# A helical minibinder against a Micrococcales polyketide cyclase

The starting design is a 63-residue minibinder that lays its third helix across a polyketide cyclase from Micrococcales, with its first helix and C-terminal tail along the edge of the site. A structure prediction model supplies every structure and binding outcome here, and none has been measured.

Target sequence: MSTFNALVITAEPGVPFVDMVREVDAPVADVFRAHTDPALVAQWVGPRELTMKIDSWDPKIGGTWAFTHTDPEGNVYGFRGVFHDVVPNQGIVRTFEFDGFPGHTSLERVELEDLGGRTRIRSHSVFQSQEDRDGMVASGMERGVREGYERMDELLGLRAS

Starting binder sequence: SLYDQVVEQMKEFIEKAKERGNEKLYKKLKEMLEEFKELGLTDDEDIRRFWFIFQMYNLYGDR

Co-folded model of the target and the binder:
Amino acid sequence: MSTFNALVITAEPGVPFVDMVREVDAPVADVFRAHTDPALVAQWVGPRELTMKIDSWDPKIGGTWAFTHTDPEGNVYGFRGVFHDVVPNQGIVRTFEFDGFPGHTSLERVELEDLGGRTRIRSHSVFQSQEDRDGMVASGMERGVREGYERMDELLGLRAS
Amino acid sequence: SLYDQVVEQMKEFIEKAKERGNEKLYKKLKEMLEEFKELGLTDDEDIRRFWFIFQMYNLYGDR
Repeated sequence: MSTFNALVITAEPGVPFVDMVREVDAPVADVFRAHTDPALVAQWVGPRELTMKIDSWDPKIGGTWAFTHTDPEGNVYGFRGVFHDVVPNQGIVRTFEFDGFPGHTSLERVELEDLGGRTRIRSHSVFQSQEDRDGMVASGMERGVREGYERMDELLGLRAS
Repeated sequence: SLYDQVVEQMKEFIEKAKERGNEKLYKKLKEMLEEFKELGLTDDEDIRRFWFIFQMYNLYGDR
């Protein structure tokens, strides 16, 4: 496990966005496939204790995505959105919405930078308000994202599970 | 009311956390319910936002 692969989250006060940076010891093609192949997505997104079921995953302009997470207590959480751009090995733009807080969509841009056999993932998520952004941060989103990237490393054979 | 529905849902999450022996989550979710009651929110969007935070913490928060 490399300390160079630490997740960096930036949530500046007074702006309705969150930026994240994470390096992965895999080529951009592998990282891009991990984001676009639903069989792979289902293996890494979110905290380790959750069960993920993908209801739709159509990574093209205008394509929809939807999945559920089920926690160990049996509670079910639905998420959905629309892809607005998908550029092979370069990036994705999509909306994000939690089914339990309808109408409070956010817009995420994920960019993949080729570092020569390694990838830098940059994400920029924009919320409709400061309150929505702060609520997402206060929910403990960092653990879910960090564990997800650790699971992506395992999926790509970069660390032991 | 929405407020009452949310309180009942929060109590269900708290009970499940207790039943599974997750003391850290149980204590935090109880703290959030008390905060919700103290805030006295009357606007439905504010109530929905707090309910969102509660659910996401149950899902992604520290354990």

On helix 3, binder Phe52, Met56, Leu59 and Tyr60 cover a largely hydrophobic surface that includes target Pro47, Leu50, Tyr77, Phe79, Phe98, Phe101 and Met136. Binder Glu45 and Arg49 make polar contacts at one end, while helix 1 meets target Pro72, Glu73, Asn75 and Tyr77. Each round mutates the baseline, the best design up to that point.

## Helix 1 and the polar contacts of helix 3

In round 1, applied to the starting design, p.Phe13Tyr is predicted to be binding-neutral. Either ring on helix 1 rests against target Asn75 and Tyr77, and the added hydroxyl finds no hydrogen-bond partner on the target. The baseline keeps Phe13.

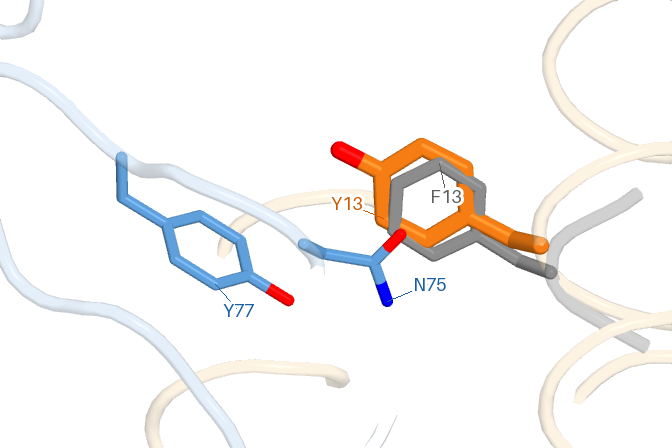
The p.Phe13Tyr site beside target Asn75 and Tyr77, with the old side chain gray, the new one orange and target residues blue. In every panel, a dashed line is a polar contact in that particular model; the text goes by what most predictions agree on, which may be fewer bonds.

In round 2, p.Glu45Thr is predicted to be detrimental to binding. Binder Glu45, early in helix 3, hydrogen-bonds to target His104, whereas threonine only grazes His104 and Phe101. The shorter side chain probably cannot span the gap.

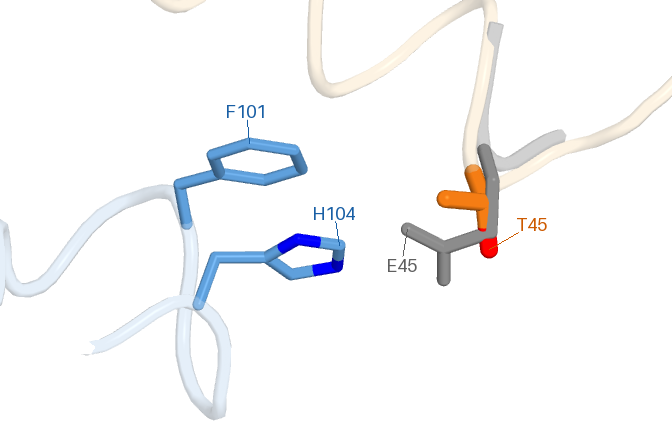
The p.Glu45Thr site with target Phe101 and His104.

In round 3, the computed effect of p.Arg49Asp on binding is a reduction. Binder Arg49 lies against target Phe101 and Glu131 and forms a salt bridge with Asp132. Aspartate gives up these contacts and places a negative charge near Asp132, a likely source of repulsion. The bond from binder Glu45 to target His104 also disappears.

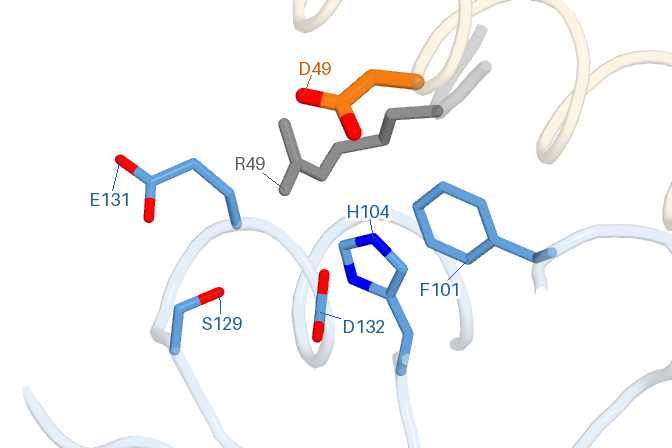
The p.Arg49Asp site with target Phe101, Glu131 and Asp132.

Swapped into the baseline in round 4, p.Asn58Ala greatly boosts predicted binding. Binder Asn58 hydrogen-bonds to target Asp71 and Tyr77, which alanine scarcely reaches, and binder Asn22 gains a bond to target Glu73. The contacts do not readily explain so large a gain, though the asparagine may crowd the site or cost more to desolvate than its bonds repay. Ala58 enters the baseline.

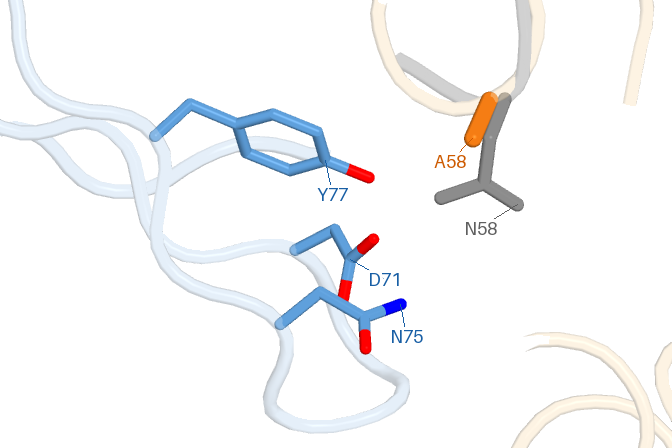
The p.Asn58Ala site with target Asp71, Asn75 and Tyr77.

## The C-terminal half of helix 3 and its neighbors

In the p.Ile53Ser + p.Leu59Phe variant of round 5, the binder's modelled hold is essentially unchanged. Serine loses the isoleucine's contact with target Gly135. Phenylalanine keeps the leucine's partners, target Leu50, His69, Tyr77 and Phe79, and adds Pro47. A loss and a gain may offset each other, and neither mutation is retained.

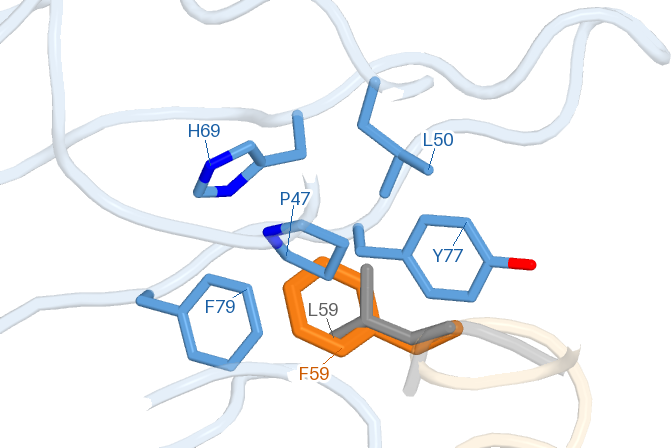
The p.Leu59Phe site among target Pro47, Leu50, His69, Tyr77 and Phe79.

In round 6, p.Arg20Pro + p.Arg48His + p.Leu59Tyr + p.Arg63Lys strongly disfavors predicted binding. Binder Tyr59 leaves target Leu50, His69 and Phe79 and hydrogen-bonds to Asn75, perhaps because its hydroxyl suits the greasy patch poorly. Proline, a helix breaker, loses binder Arg20's bond to the target Pro72 backbone, and lysine loses Arg63's salt bridges to target Glu49, Asp71 and Glu73. Binder His48 still meets target Phe101. No single cause is isolated.

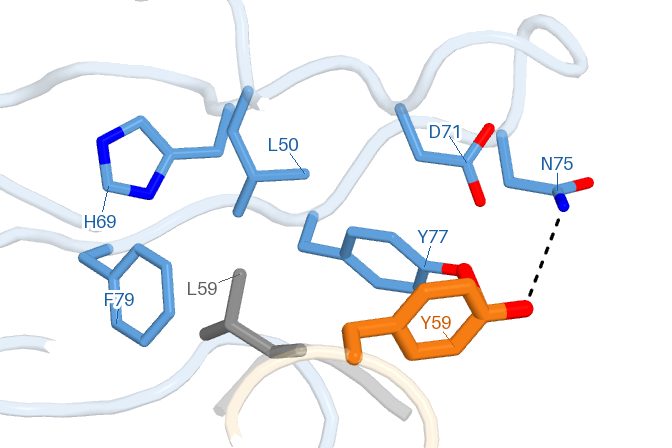
The p.Leu59Tyr site with target Leu50, Asn75, Tyr77 and Phe79.

In round 7, p.Leu25Lys + p.Tyr60Glu is predicted to be highly detrimental, and the binder cannot be placed with confidence. In the baseline, Leu25 on helix 2 only brushes target Glu73, while Tyr60 packs against target Pro47, Met141 and Gly144. Putting a charge in that nonpolar setting is the likelier cause, although the mutations are not tested apart.

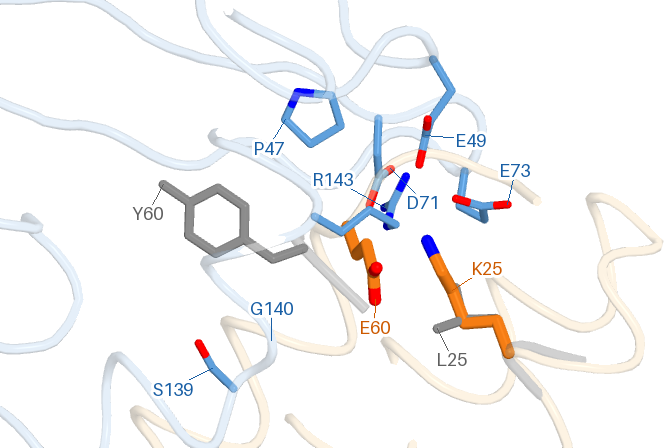
The p.Leu25Lys + p.Tyr60Glu variant laid onto the baseline pose, with target Pro47, Glu73 and Arg143.

In round 8, the computed effect of p.Ile53Thr + p.Tyr57Thr is an improvement. Like isoleucine, binder Thr53 packs against target Gly135, but it also hydrogen-bonds to that residue's backbone and reaches Ser139. Binder position 57 makes only glancing contact with Ser139 before and after. Smaller side chains may let the two helices settle together, and both threonines are carried forward.

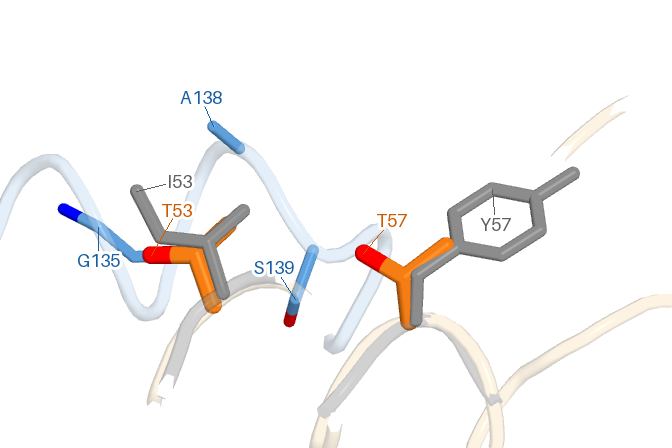
The p.Ile53Thr + p.Tyr57Thr sites facing target Gly135, Ala138 and Ser139.

## The rim and the hydrophobic center

Swapped into the baseline in round 9, p.Gln9Lys + p.Arg20His + p.Asp44Glu + p.Asp62Glu boosts predicted binding. Binder positions 9 and 44 have no lasting target contact in either form. Binder His20 stays against target Glu73 but loses the arginine's contacts with Pro72. In the tail, the longer Glu62 now lies against target Arg143, a plausible match of charges. All four are adopted, without individual credit.

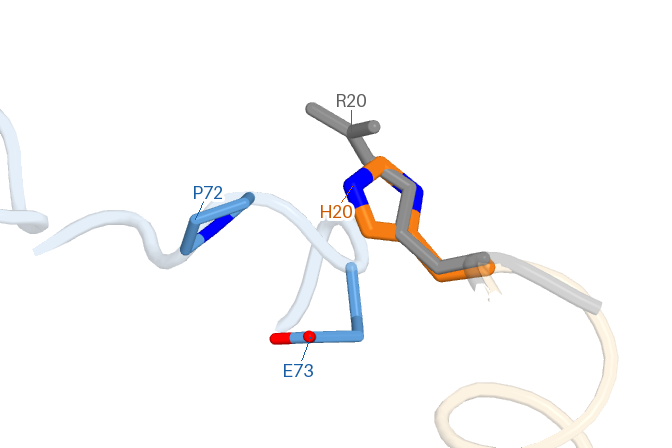
The p.Arg20His site beside target Pro72 and Glu73.

In the p.Gln55Ala + p.Ala58Ile variant of round 10, the modelled hold is much weaker, and no reliable pose emerges. The baseline's Gln55 packs against target Phe98, and its Ala58 sits just off target Tyr77. Trimming the first could remove useful packing, while branched isoleucine could crowd the second site.

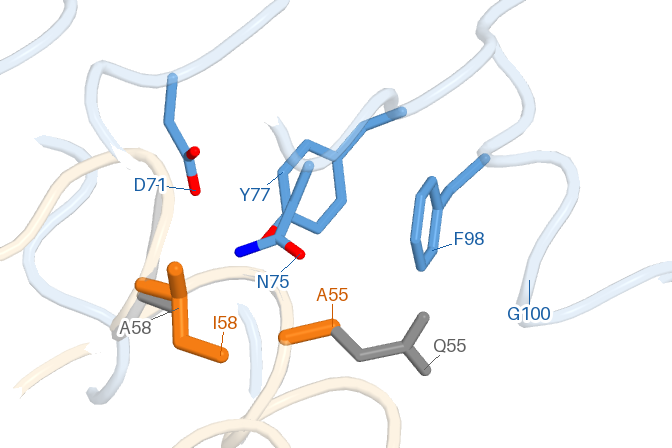
The p.Gln55Ala + p.Ala58Ile sites with target Asp71, Tyr77 and Phe98.

In round 11, p.Lys16Ala + p.Phe52Ile disfavors predicted binding. Binder Ala16 touches target Glu73 but cannot replace the lysine's hydrogen bond to Asn75. Binder Ile52 keeps target Phe98 and Phe101 but loses Met136, suggesting that it fills the site less well than a ring. Neighboring Thr53 also loses its bond to the target backbone.

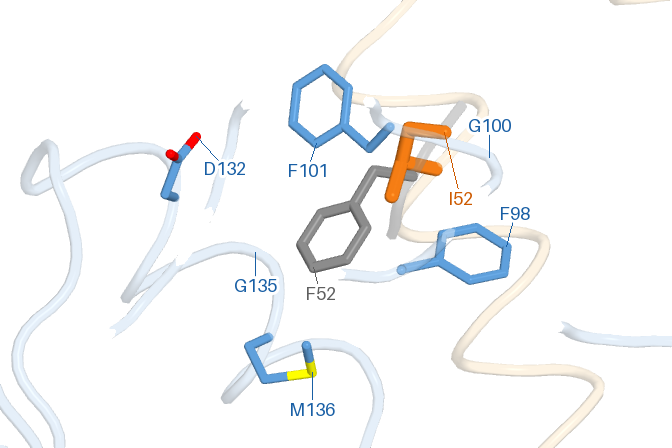
The p.Phe52Ile site among target Phe98, Phe101 and Met136.

## The end of helix 3 and the tail

In round 12, p.Leu25Phe + p.Tyr60Leu is predicted to be detrimental. Binder Phe25 gains packing against target Glu73, while binder Asn22 loses its bond to that residue. Binder Leu60 retains the main-chain hydrogen bond to target Arg143 but trades Gly144 for Ser139, possibly because it lacks the ring's reach.

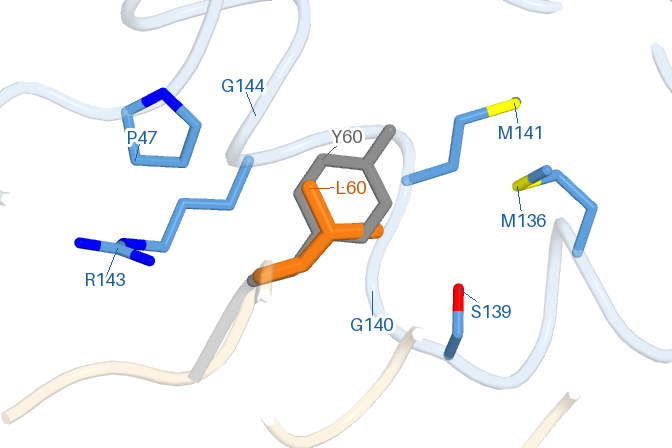
The p.Tyr60Leu site with target Pro47, Ser139, Met141 and Gly144.

In round 13, the computed effect of p.Tyr60Leu + p.Glu62Tyr is a reduction. Binder Leu60 loses target Gly140 and Gly144, and the uncharged Tyr62 largely gives up the glutamate's contact with target Arg143. Two setbacks sharing Leu60 suggest a preference for an aromatic ring, though neither isolates it.

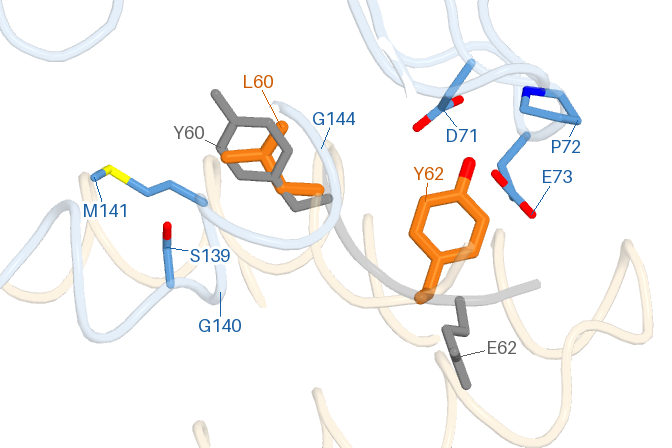
The p.Tyr60Leu + p.Glu62Tyr sites with target Gly140, Met141 and Gly144.

Swapped into the baseline in round 14, p.Glu45Asp + p.Arg49Lys + p.Tyr60Phe + p.Glu62Ala impairs predicted binding. Binder Phe60 preserves the tyrosine's contacts, which points toward the polar changes. Binder Asp45 no longer reaches target His104, Lys49 lacks the salt bridge to target Asp132, and Ala62 only skims target Arg143. Keeping the charge at positions 45 and 49 seems insufficient without the reach.

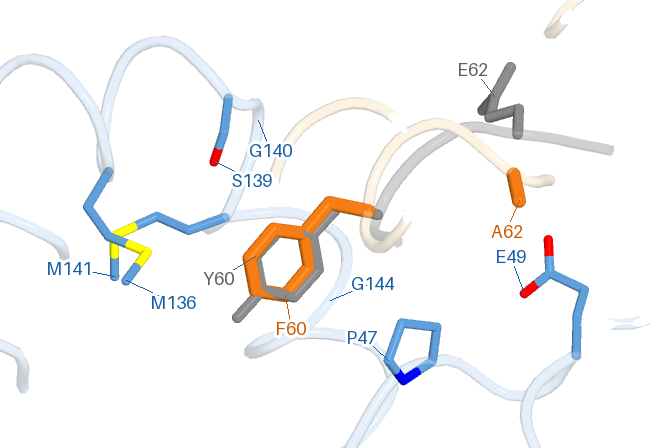
The p.Tyr60Phe + p.Glu62Ala sites with target Pro47, Glu49, Met141 and Gly144.

In the p.Glu45Gln + p.Leu59Ile variant of round 15, the modelled hold is weaker. Binder Gln45 maintains the hydrogen bond to target His104, though without a charge. Binder Ile59 keeps target Leu50, Tyr77 and Phe79 but loses Pro47. Either the missing charge or the altered branching could be responsible.

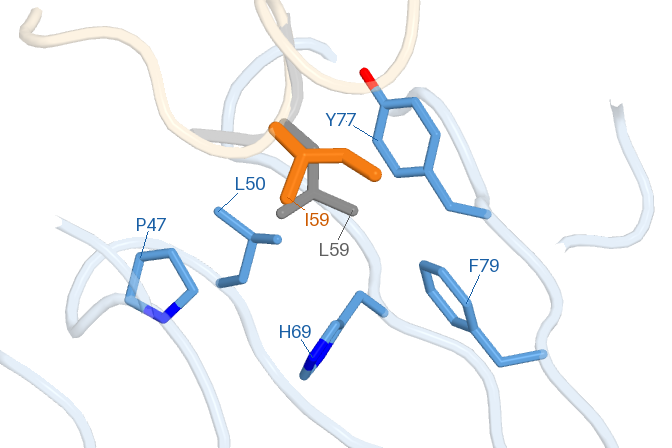
The p.Leu59Ile site among target Pro47, Leu50, Tyr77 and Phe79.

## The flanks of helix 3 and the loop after helix 1

In round 16, p.Thr57Tyr strongly disfavors predicted binding. Where threonine hardly meets target Ser139, the restored tyrosine packs against Ala138 and Ser139 and hydrogen-bonds to the Ala138 backbone. However, binder Thr53 loses all its contacts with target Gly135 and Ser139. The ring may hold the helices apart, which suggests that Thr57 contributes to the gain in round 8.

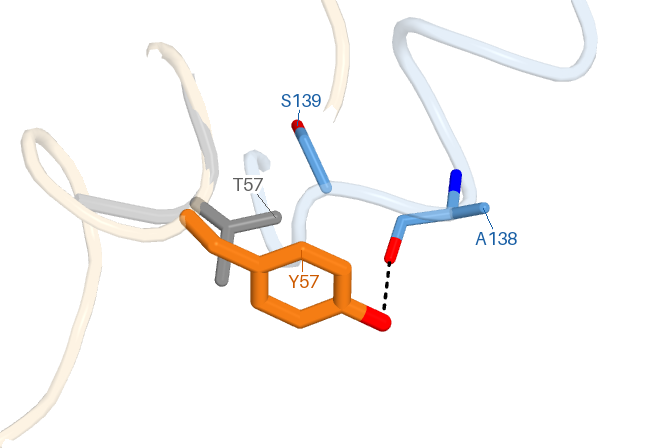
The p.Thr57Tyr site beside target Ala138 and Ser139.

In round 17, p.Phe13Tyr + p.Asn22Pro + p.Trp51Leu + p.Thr57Ser is predicted to be highly detrimental, leaving the binder's placement uncertain. Tyr13 alone is neutral in round 1, and the baseline's Trp51 and Thr57 only brush target Gly100 and Ser139. Proline cannot reproduce binder Asn22's side-chain bond to target Glu73 and may distort the loop, while removing tryptophan may unsettle the fold. The cause remains unresolved.

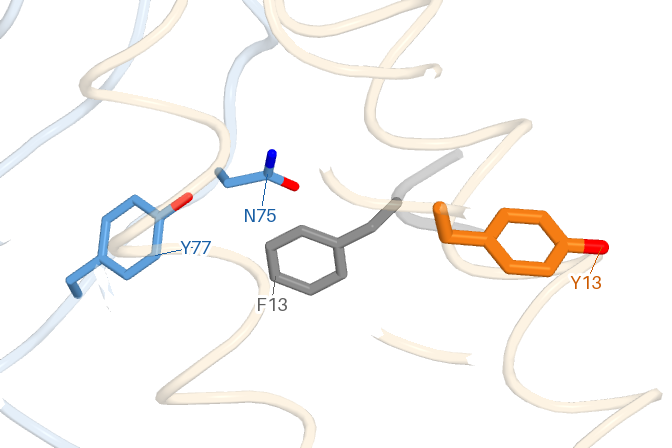
The p.Phe13Tyr site, with the variant laid onto the baseline pose, beside target Asn75 and Tyr77.

In round 18, the computed effect of p.Lys16Arg is neutral. Both long, basic side chains hydrogen-bond from helix 1 to target Asn75, so either donor appears adequate. The baseline keeps Lys16.

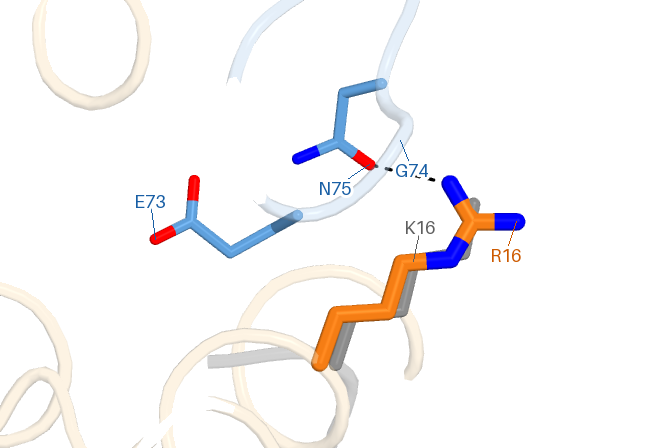
The p.Lys16Arg site with target Glu73, Gly74 and Asn75.

Swapped into the baseline in round 19, p.Ala17Gly + p.Asn22Tyr + p.Glu45Asp + p.Leu59Ile greatly impairs predicted binding. Binder Tyr22 replaces the hydrogen bond to target Glu73 with packing against Pro72 and Glu73. Binder Asp45 again misses target His104, and Ile59 loses target Pro47 and Leu50. Gly17, like alanine, is barely in contact with the target but may loosen helix 1. Several losses probably accumulate.

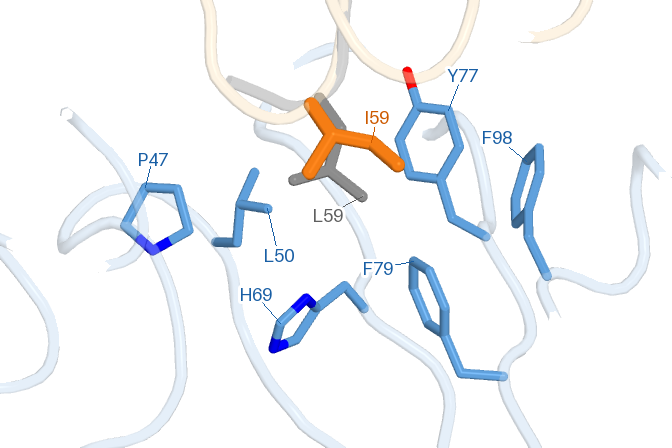
The p.Leu59Ile site with target Pro47, Leu50, Tyr77 and Phe79.

## What the target favors

The best design is the round 9 baseline, p.Gln9Lys + p.Arg20His + p.Asp44Glu + p.Ile53Thr + p.Tyr57Thr + p.Asn58Ala + p.Asp62Glu. Its interface is confidently modelled, and its predicted binding is far better than that of the starting design.

Final binder sequence: SLYDQVVEKMKEFIEKAKEHGNEKLYKKLKEMLEEFKELGLTDEEDIRRFWFTFQMTALYGER

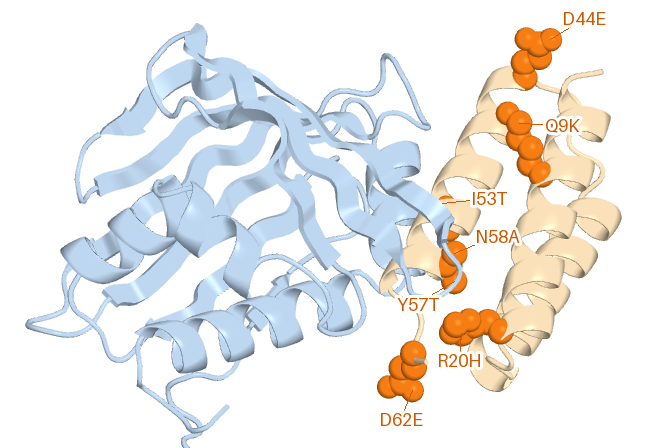
The final complex, with the target pale blue, the binder pale orange and side chains that differ from the start as orange spheres.

The predictions favor a hydrophobic stripe along helix 3. Binder Phe52 and Met56 cover target Phe98 and Met136, Leu59 sits against target Leu50, Tyr77 and Phe79, and an aromatic ring at binder position 60 lies over target Pro47, Met141 and Gly144. Beside this stripe they favor small residues: alanine at 58, and threonines at 53 and 57, the former bonding to the target Gly135 backbone.

At the rim, they favor polar side chains with enough reach. Binder Glu45 pairs with target His104, Arg49 with target Asp132, Lys16 or Arg16 with target Asn75, Asn22 with target Glu73, and Glu62 with target Arg143, while binder Arg63 meets target Asp71 and Glu73.

Single mutations argue against threonine at binder position 45, aspartate at 49, tyrosine at 57 and asparagine at 58, even though the last two form hydrogen bonds. Combined mutations argue, less directly, against isoleucine at 52, 58 or 59, tyrosine at 59, leucine or glutamate at 60, and proline at 20 or 22.